The target is RaiA, a bacterial ribosome-associated translation inhibitor. The site is a mostly helical surface, rich in charged side chains, with a small hydrophobic patch. The binder is an antibody Fv, and residues are numbered sequentially along each chain. All structures and outcomes here come from computed predictions of the interface, not from binding measurements.

Target sequence: MQVPLEITFRGLPHSDAVEGKIREKTAKLEQLCDSIISCKVVVEAEHHHQHQGNLFHVRIDLSVPQKQIVVSRDHHDKQAHEDVYVALRDAFDAAKRQLEAYIHR

Starting Fv: VH: QVQLVQSGAEVKKPGSSVKVSCKASGGTFGNLFIHWVRQAPGQGLEWMGEILARKNVADYNQRFKGRVTITADESTSTAYMELSSLRSEDTAVYYCARLYRSDPYYFLDIWGQGTLVTVSS VL: DIVMTQTPLSLSVTPGQPASISCRSSQSLLESDGSNLLHWYLQKPGQSPQLLIYEASNRASGVPDRFSGSGSGTDFTLKISRVEAEDVGVYYCMQTFQWPYTFGQGTKLEIK

Co-folded model of the target and the binder:
């Protein structure tokens, strides 16, 4: 039932609140699919001169049989990424869309 | 061809609960998600939540947090939506909908006939 | 939540004339594989909604070819090349890019 979950913080200190949200969202993915092999989540903060404070990026690597679902930085609109929880939501929504497509196969 | 058949219209008092059923006819749910959408009289469509019936795993629109429960019974190919603490503004037609022969993207393609729930004193 | 804005909200069309309905989303609906998670539904009077167009431009099975969809990202259009009496009802766009799924306000199509 419990999938190996690896959480890495880069460029920001560990946050119990952010980790708790990641565990909550990962648990929802586990409910959808019994065959998830592992999940890796990287939360990264980097300074951006055009913005006050940090920009946040979230990478998710979700391993399932015969497929690796990877959600990473993309080249699209990043404006919502000034809030780490928005970055988490967007990344996990993308992972969930791909996982649901995998389930329908 | 699968059809979704919903339970009949209901009249409820404020503060009570309603449980609407949605039965797959001519097939099973399989690996598909069942969605619930409501429509108040003269209004647009509002998504309430979804369930993966095979796993009995639901996800909800936060607008309904704490009042809506979506469940499924795979053995009878029936999904249920229960709305508690009913208010007059919950008067609506409630639809269930299912993706059928979908590509990998989520869209609603088979709808039940709708169930009118009227909440009045 | 992604806000879906439809224009116009009401449309009166002479039979045989074209109609065009616009849907705009508050953020991009473009998936990484190039598909747009935007769908069009018609709710005829007294009926359940029925799928017309999925993924912005693909006609659902049984939908006449006078219906077409176009657009990408945040701006989408449904066109009816020649409106017929059976096309009356309310047209909705819906996005499935982000939970909760959301609909446009609807566009009521009438014959005049």
């Amino acid at each position: 039932m419990q999938v190996p979950l690896e959480i890495t913080f880069r460029g920001l200190p560990h946050s119990d609140a952010v980790e708790g949200k990641i565990r909550e969202k990962t648990a929802k993915l586990e409910q959808l699919c019994d065959s998830i092999i592992s999940c890796k989540v990287v939360v990264e903060a980097e300074h951006h001169h055009q913005h006050q404070g940090n920009l946040f990026h979230v990478r998710i690597d979700l391993s399932v049989p015969q497929k690796q679902i990877v959600v990473s930085r993309d080249h699209h609109d990043k404006q919502a990424h000034e809030d780490v929880y928005v970055a988490l939501r967007d990344a996990f929504d993308a992972a969930k869309r791909q996982l649901e497509a995998y389930i329908h196969r | 061809q699968v059809q979704l058949v919903q339970s009949g219209a209901e009249v409820k008092k404020p503060g009570s609960s309603v449980k609407v059923s949605c039965k797959a006819s001519g097939g099973t749910f399989g690996n598909l998600f069942i969605h619930w959408v409501r429509q108040a009289p003269g209004q647009g469509l509002e998504w309430m939540g979804e369930i993966l019936a095979r796993k009995n795993v639901a996800d909800y629109n936060q607008r309904f947090k704490g009042r809506v429960t979506i469940t499924a019974d795979e053995s009878t190919s029936t999904a249920y939506m229960e709305l508690s603490s009913l208010r007059s503004e919950d008067t609506a037609v409630y639809y269930c909908a299912r993706l059928y022969r979908s590509d990998p993207y989520y869209f609603l393609d088979i709808w039940g006939q709708g169930t009118l729930v009227t909440v009045s004193s | 939540d992604i806000v879906m804005t439809q224009t116009p909200l009401s449309l009166s069309v002479t039979p045989g004339q074209p109609a065009s309905i616009s849907c705009r989303s508050s953020q991009s609906l473009l998936e990484s594989d190039g598909s747009n998670l935007l769908h069009w539904y018609l709710q005829k009077p007294g009926q359940s909604p029925q799928l017309l167009i999925y993924e912005a431009s693909n006609r659902a099975s049984g939908v006449p070819d006078r219906f077409s969809g176009s657009g990408s990202g945040t701006d989408f259009t449904l066109k009816i090349s020649r409106v017929e009496a059976e096309d009356v009802g309310v047209y909705y766009c819906m996005q499935t890019f982000q939970w909760p799924y959301t609909f446009g306000q609807g566009t009521k199509l009438e014959i005049k």

In the starting model, VH Glu50 pairs with target Lys96, VH Asp59 with target Lys28 and Lys96, VH Lys55 with target Asp34, and VL Glu31 with target Arg97. VH Leu52 covers target Leu32 and Ile103. Each variant is built on and compared with the template, meaning the best design so far.

Serine in place of VL Trp99 is predicted to impair binding severely. In the starting Fv, this CDR-L3 indole lies against target Asp93, Lys96, Arg97 and Glu100. With serine, the model finds no reliable placement for the Fv, suggesting that this particular template depends on the ring's broad contact.

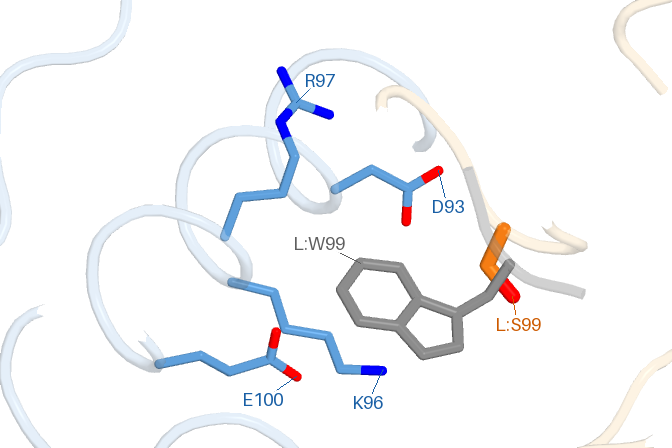
Serine (new side chain, orange) in place of VL Trp99 (old side chain, gray), with target Asp93, Lys96, Arg97 and Glu100 in blue. The close-ups each come from a single predicted structure, whose polar contacts are dashed; the text follows the consensus of the predictions, so the two can differ.

Alanine in place of VH Arg101, in CDR-H3, is expected to enhance affinity greatly. The arginine has no consistent partner, whereas alanine sits against target Ala101. The Fv shifts: VH Phe33 trades target Leu32 and His104 for Ile103, VH Tyr106 hydrogen-bonds to target Glu100, and VL Glu31 gains a salt bridge to target Arg73, although VL Phe97 stops packing against target Arg97. Removing a long, charged side chain probably lets the loop seat better. This variant becomes the template.

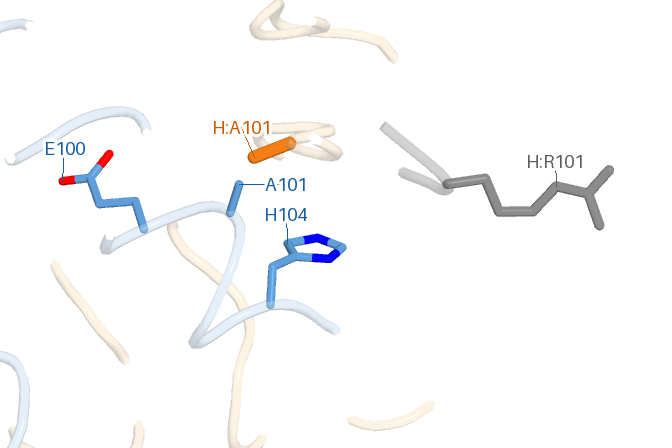
Alanine in place of VH Arg101, with the old binder laid onto the new pose beside target Glu100, Ala101 and His104.

With methionine in place of VH Ala101, the Fv is predicted to bind more weakly. Methionine reaches target Glu100 and His104 as well as Ala101, and VL Trp99 gains contact with target Arg97, but VH Tyr106 loses its packing against target Glu100. The longer side chain may make its contacts at a neighbour's expense, and alanine stays.

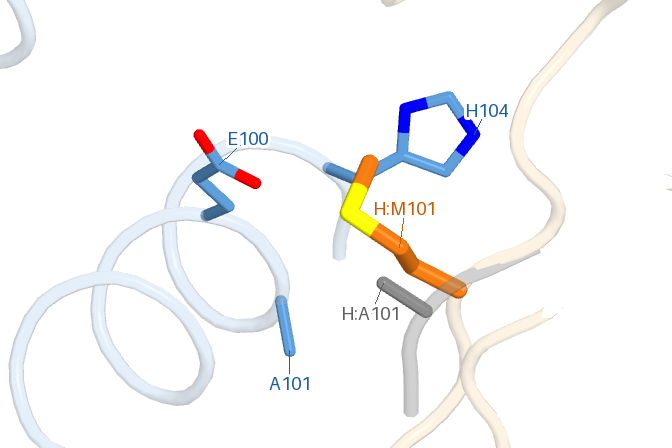
Methionine in place of VH Ala101, near target Glu100, Ala101 and His104.

Tryptophan in place of VH Ala101, together with asparagine in place of VL Ser32, is expected to reduce affinity sharply. The indole hydrogen-bonds to the backbone of target Ala101 and extends over His104 and Arg105. In CDR-L1, a backbone hydrogen bond to target His76 gives way to a bond to Ser72. Elsewhere, VH Pro104 meets target Gln98, while VL Gln98 loses its packing with target Arg89. Excess bulk in CDR-H3 would fit the methionine result, but either mutation could be responsible.

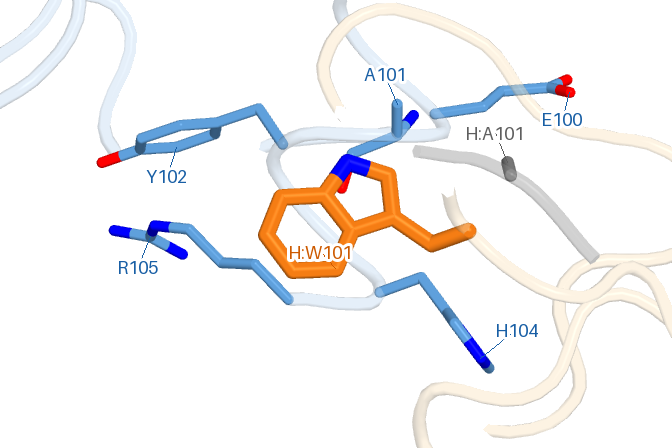
Tryptophan in place of VH Ala101, with target Glu100, Ala101, Tyr102, His104 and Arg105.

Glutamine in place of VL Thr96 is predicted to impair binding greatly. This CDR-L3 threonine hydrogen-bonds to target Arg97 through its backbone, and the variant has no dependable docked structure. Glutamine has the same backbone atoms, so that contact alone does not explain the loss. Perhaps the short, branched threonine supports the loop's shape.

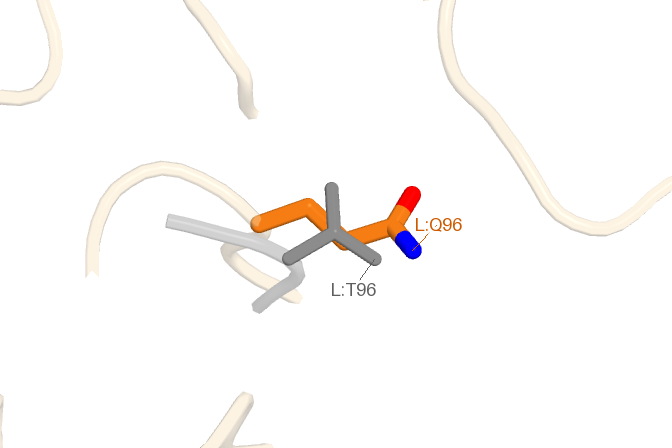
Glutamine in place of VL Thr96, with no target residue near enough to be drawn.

A variant with phenylalanine in place of VH Tyr100 and tryptophan in place of VH Tyr106, both in CDR-H3, is predicted to bind more weakly. VH position 100 loses a glancing contact with target His104. The tryptophan still rests on target Arg97 and Glu100 but lacks the tyrosine's hydrogen bond to Glu100. VL Trp99 also gains packing with target Arg97 and loses its backbone bond to Asp93. The missing hydrogen bonds are a plausible cause, though neither mutation is tested alone.

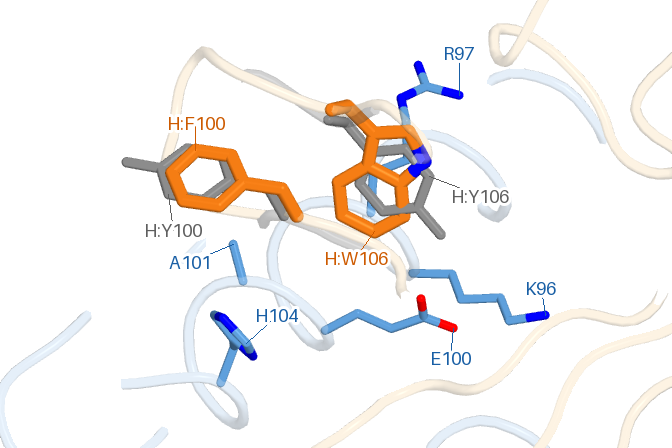
Tryptophan in place of VH Tyr106 and phenylalanine in place of VH Tyr100, with target Lys96, Arg97, Glu100, Ala101 and His104.

Phenylalanine in place of VL Leu37, with serine in place of VL Trp99, is predicted to improve binding. Like the leucine, the CDR-L1 phenylalanine lies against target Arg97, and an aromatic face generally suits arginine's flat, cationic end. In this template, the contact VL Trp99 makes is a backbone hydrogen bond to target Asp93, which serine preserves. The shifted pose, the new phenylalanine or both may explain why the previously damaging serine is now tolerated. Both mutations are carried forward.

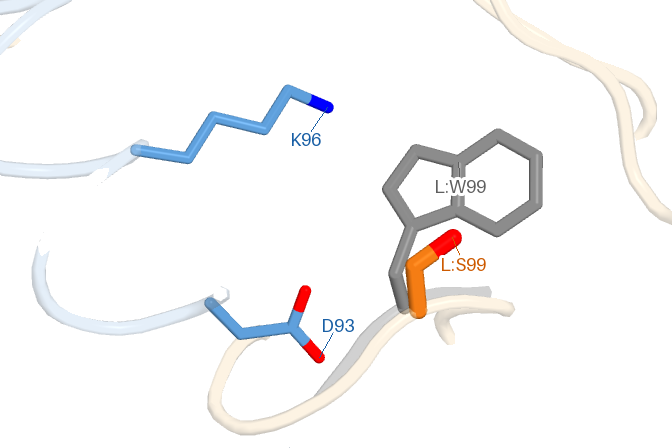
Serine in place of VL Trp99, beside target Asp93 and Lys96.

Leucine in place of VH Ala101 is expected to reduce affinity. Alanine now touches target Ala101 and His104, and leucine adds Glu100. VH Asn31 gains a backbone bond to target His104, but target Ile103 loses its backbone bond with that asparagine and its packing with VH Phe33 and Leu52. Again, a larger side chain appears to disturb the surrounding fit.

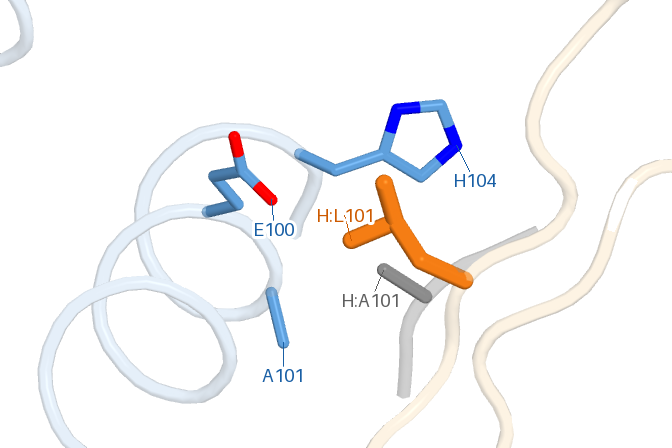
Leucine in place of VH Ala101, with target Glu100, Ala101 and His104.

With phenylalanine in place of VH Lys55 and glutamate in place of VL Phe37, the Fv is predicted to bind much more weakly. In the template, the CDR-H2 lysine forms a salt bridge with target Asp34, and the VL ring lies against target Arg97. The variant cannot be placed with confidence. Losing either the charge pair or the aromatic surface could account for this, and putting an acid near the arginine does not rescue the combination.

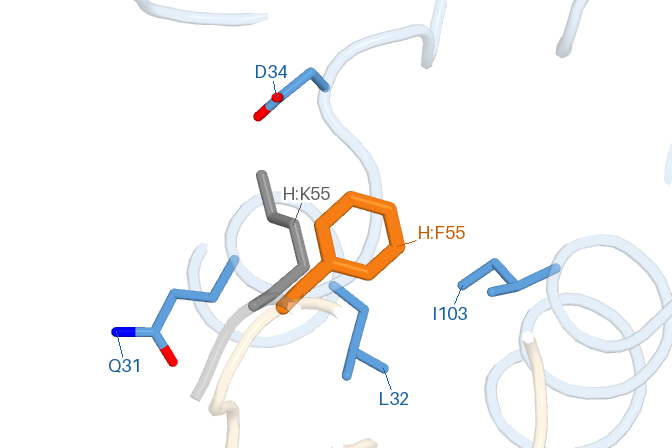
Phenylalanine in place of VH Lys55, laid onto the earlier design's pose, with target Gln31, Leu32, Asp34 and Ile103.

Histidine in place of VH Phe33, combined with arginine in place of VH Glu50, is predicted to impair binding severely. The CDR-H1 phenylalanine covers target Glu100 and Ile103, while the CDR-H2 glutamate pairs with target Lys96 despite lying near the like-charged Glu100. No trustworthy complex emerges for the variant. Arginine might repel that lysine, and histidine offers less hydrophobic surface, but their effects cannot be separated.

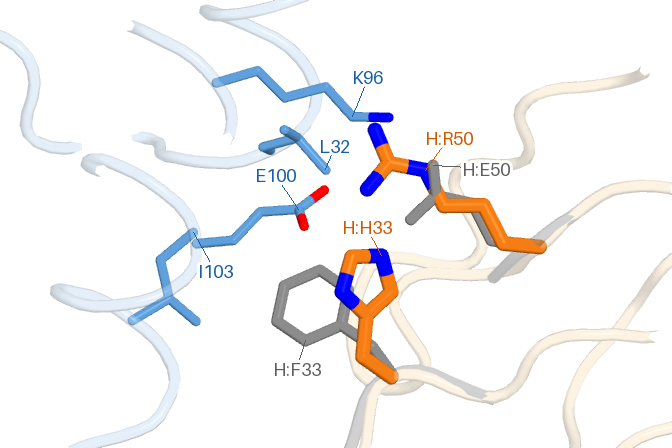
Histidine in place of VH Phe33 and arginine in place of VH Glu50, laid onto the earlier design's pose, with target Leu32, Lys96, Glu100 and Ile103.

Glutamate in place of VL Ser28 and threonine in place of VL Gln98 are together expected to enhance affinity. The CDR-L3 glutamine leans on target Arg89 and hydrogen-bonds to Asp90. Threonine both packs against and hydrogen-bonds to target Arg89 and Asp93, which suits a hydroxyl that can accept and donate. VL Gln27 also gains a bond to target Arg89. In CDR-L1, the glutamate only grazes target His76, where serine had no stable contact. This variant becomes the template.

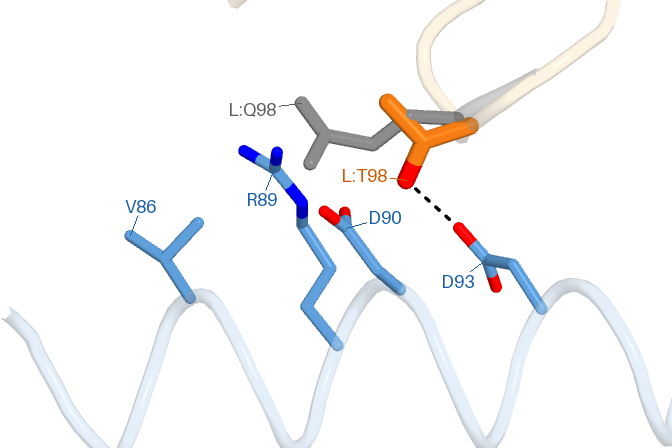
Threonine in place of VL Gln98, with target Val86, Arg89, Asp90 and Asp93.

Tyrosine in place of VH Phe33, with leucine in place of VH Asp103, is predicted to impair binding. The tyrosine stays against target Glu100 and hydrogen-bonds to its backbone, but exchanges Ile103 for His104. The CDR-H3 aspartate only brushes target Lys67, Gln98 and Ala101, whereas leucine presses against Arg97, Gln98 and Ala101. Meanwhile, VH Ala101 loses contact with target Ala101. The added contacts seem not to repay the displaced ones, whichever mutation is responsible.

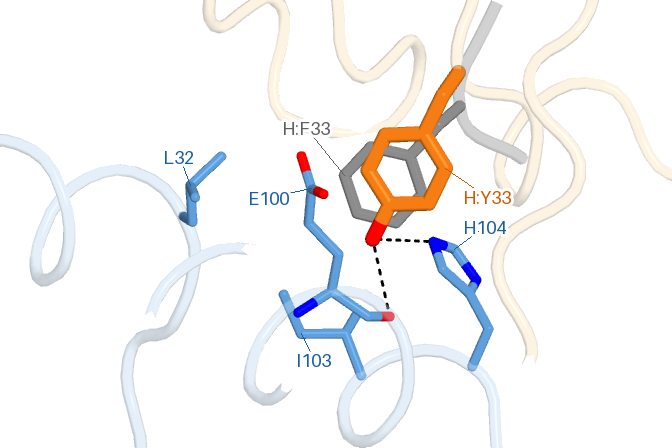
Tyrosine in place of VH Phe33, with target Leu32, Glu100, Ile103 and His104.

Serine in place of VL Glu28, with alanine in place of VL Ser99, is expected to leave affinity about unchanged. The faint contact with target His76 disappears, and alanine keeps the backbone bond to target Asp93. Neither side chain seems important here, which points to VL Thr98 as the likelier source of the preceding gain. The template stays as it is.

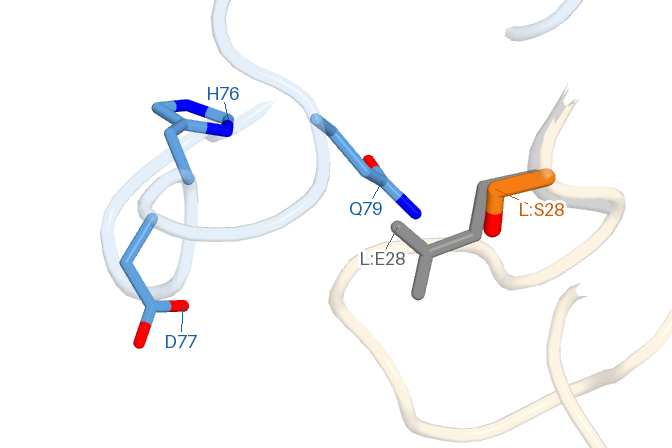
Serine in place of VL Glu28, near target His76, Asp77 and Gln79.

With glutamate in place of VH Leu99, the Fv is predicted to bind far more weakly. This CDR-H3 leucine makes only marginal contact with target Glu100 and His104, yet the variant has no convincing bound arrangement. The acid may be repelled by target Glu100, or the loop may need leucine for its own packing.

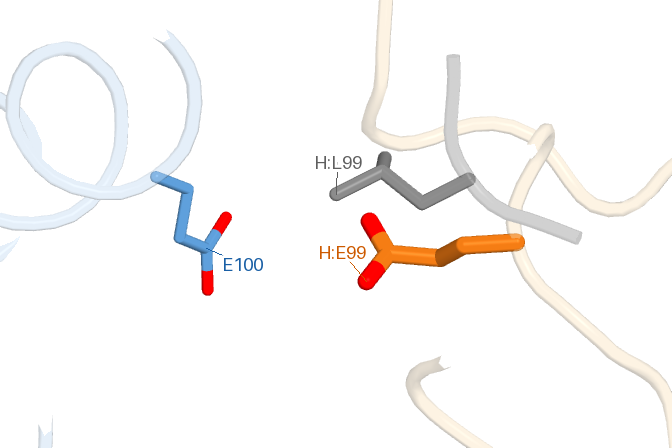
Glutamate in place of VH Leu99, with target Glu100.

Histidine in place of VH Glu50, with methionine in place of VL Tyr101, is expected to reduce affinity. Histidine removes the like-charge pairing with target Glu100 but turns the salt bridge to Lys96 into a hydrogen bond. The CDR-L3 methionine loses the tyrosine's light touch on that lysine, and VL Thr98 no longer packs against target Asp93. The salt bridge may be worth the nearby repulsion, although the VL mutation could contribute.

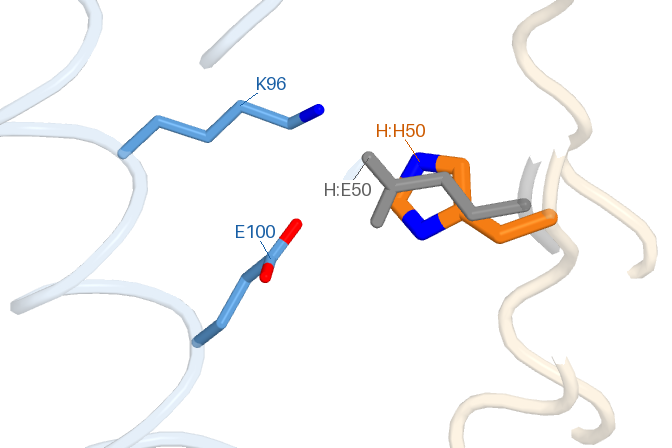
Histidine in place of VH Glu50, with target Lys96 and Glu100.

The best design overall carries VH Ala101 with VL Glu28, Phe37, Thr98 and Ser99. It is predicted to bind much more tightly than the starting Fv, and its interface is modelled with confidence.

Its sequence: VH: QVQLVQSGAEVKKPGSSVKVSCKASGGTFGNLFIHWVRQAPGQGLEWMGEILARKNVADYNQRFKGRVTITADESTSTAYMELSSLRSEDTAVYYCARLYASDPYYFLDIWGQGTLVTVSS VL: DIVMTQTPLSLSVTPGQPASISCRSSQELLESDGSNFLHWYLQKPGQSPQLLIYEASNRASGVPDRFSGSGSGTDFTLKISRVEAEDVGVYYCMQTFTSPYTFGQGTKLEIK

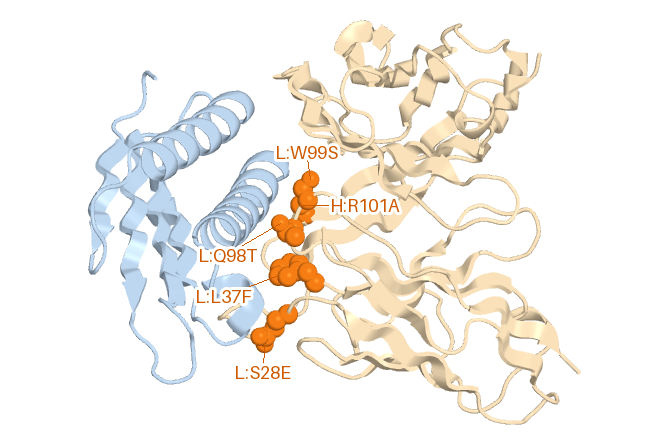
The whole final complex, with the target pale blue, the binder pale orange and the side chains that differ from the start as orange spheres.

Against RaiA, the predictions favor matching the site's charges: acids at VH 50 and 59 for target Lys96 and Lys28, lysine at VH 55 for target Asp34, and glutamate at VL 31 for target Arg73 and Arg97. They also favor aromatics around target Arg97, namely VL Phe37 and VH Tyr106, the latter also bonding to target Glu100. Hydrophobic VH Phe33, Leu52 and Val57 cover the patch formed by target Leu32 and Ile103, and a compact hydroxyl side chain at VL 98 suits target Arg89 and Asp93.

The clearest preference is for a small residue at VH 101, where alanine outranks every larger side chain tried. VL 28 and 99 appear tolerant in the final setting, although VL 99 is sensitive in the starting one. The models argue against bulk at VH 101, an acid at VH 99, glutamine at VL 96, and combinations that give up existing salt bridges. Extra contact at one position is a poor guide to predicted affinity when its neighbours lose theirs.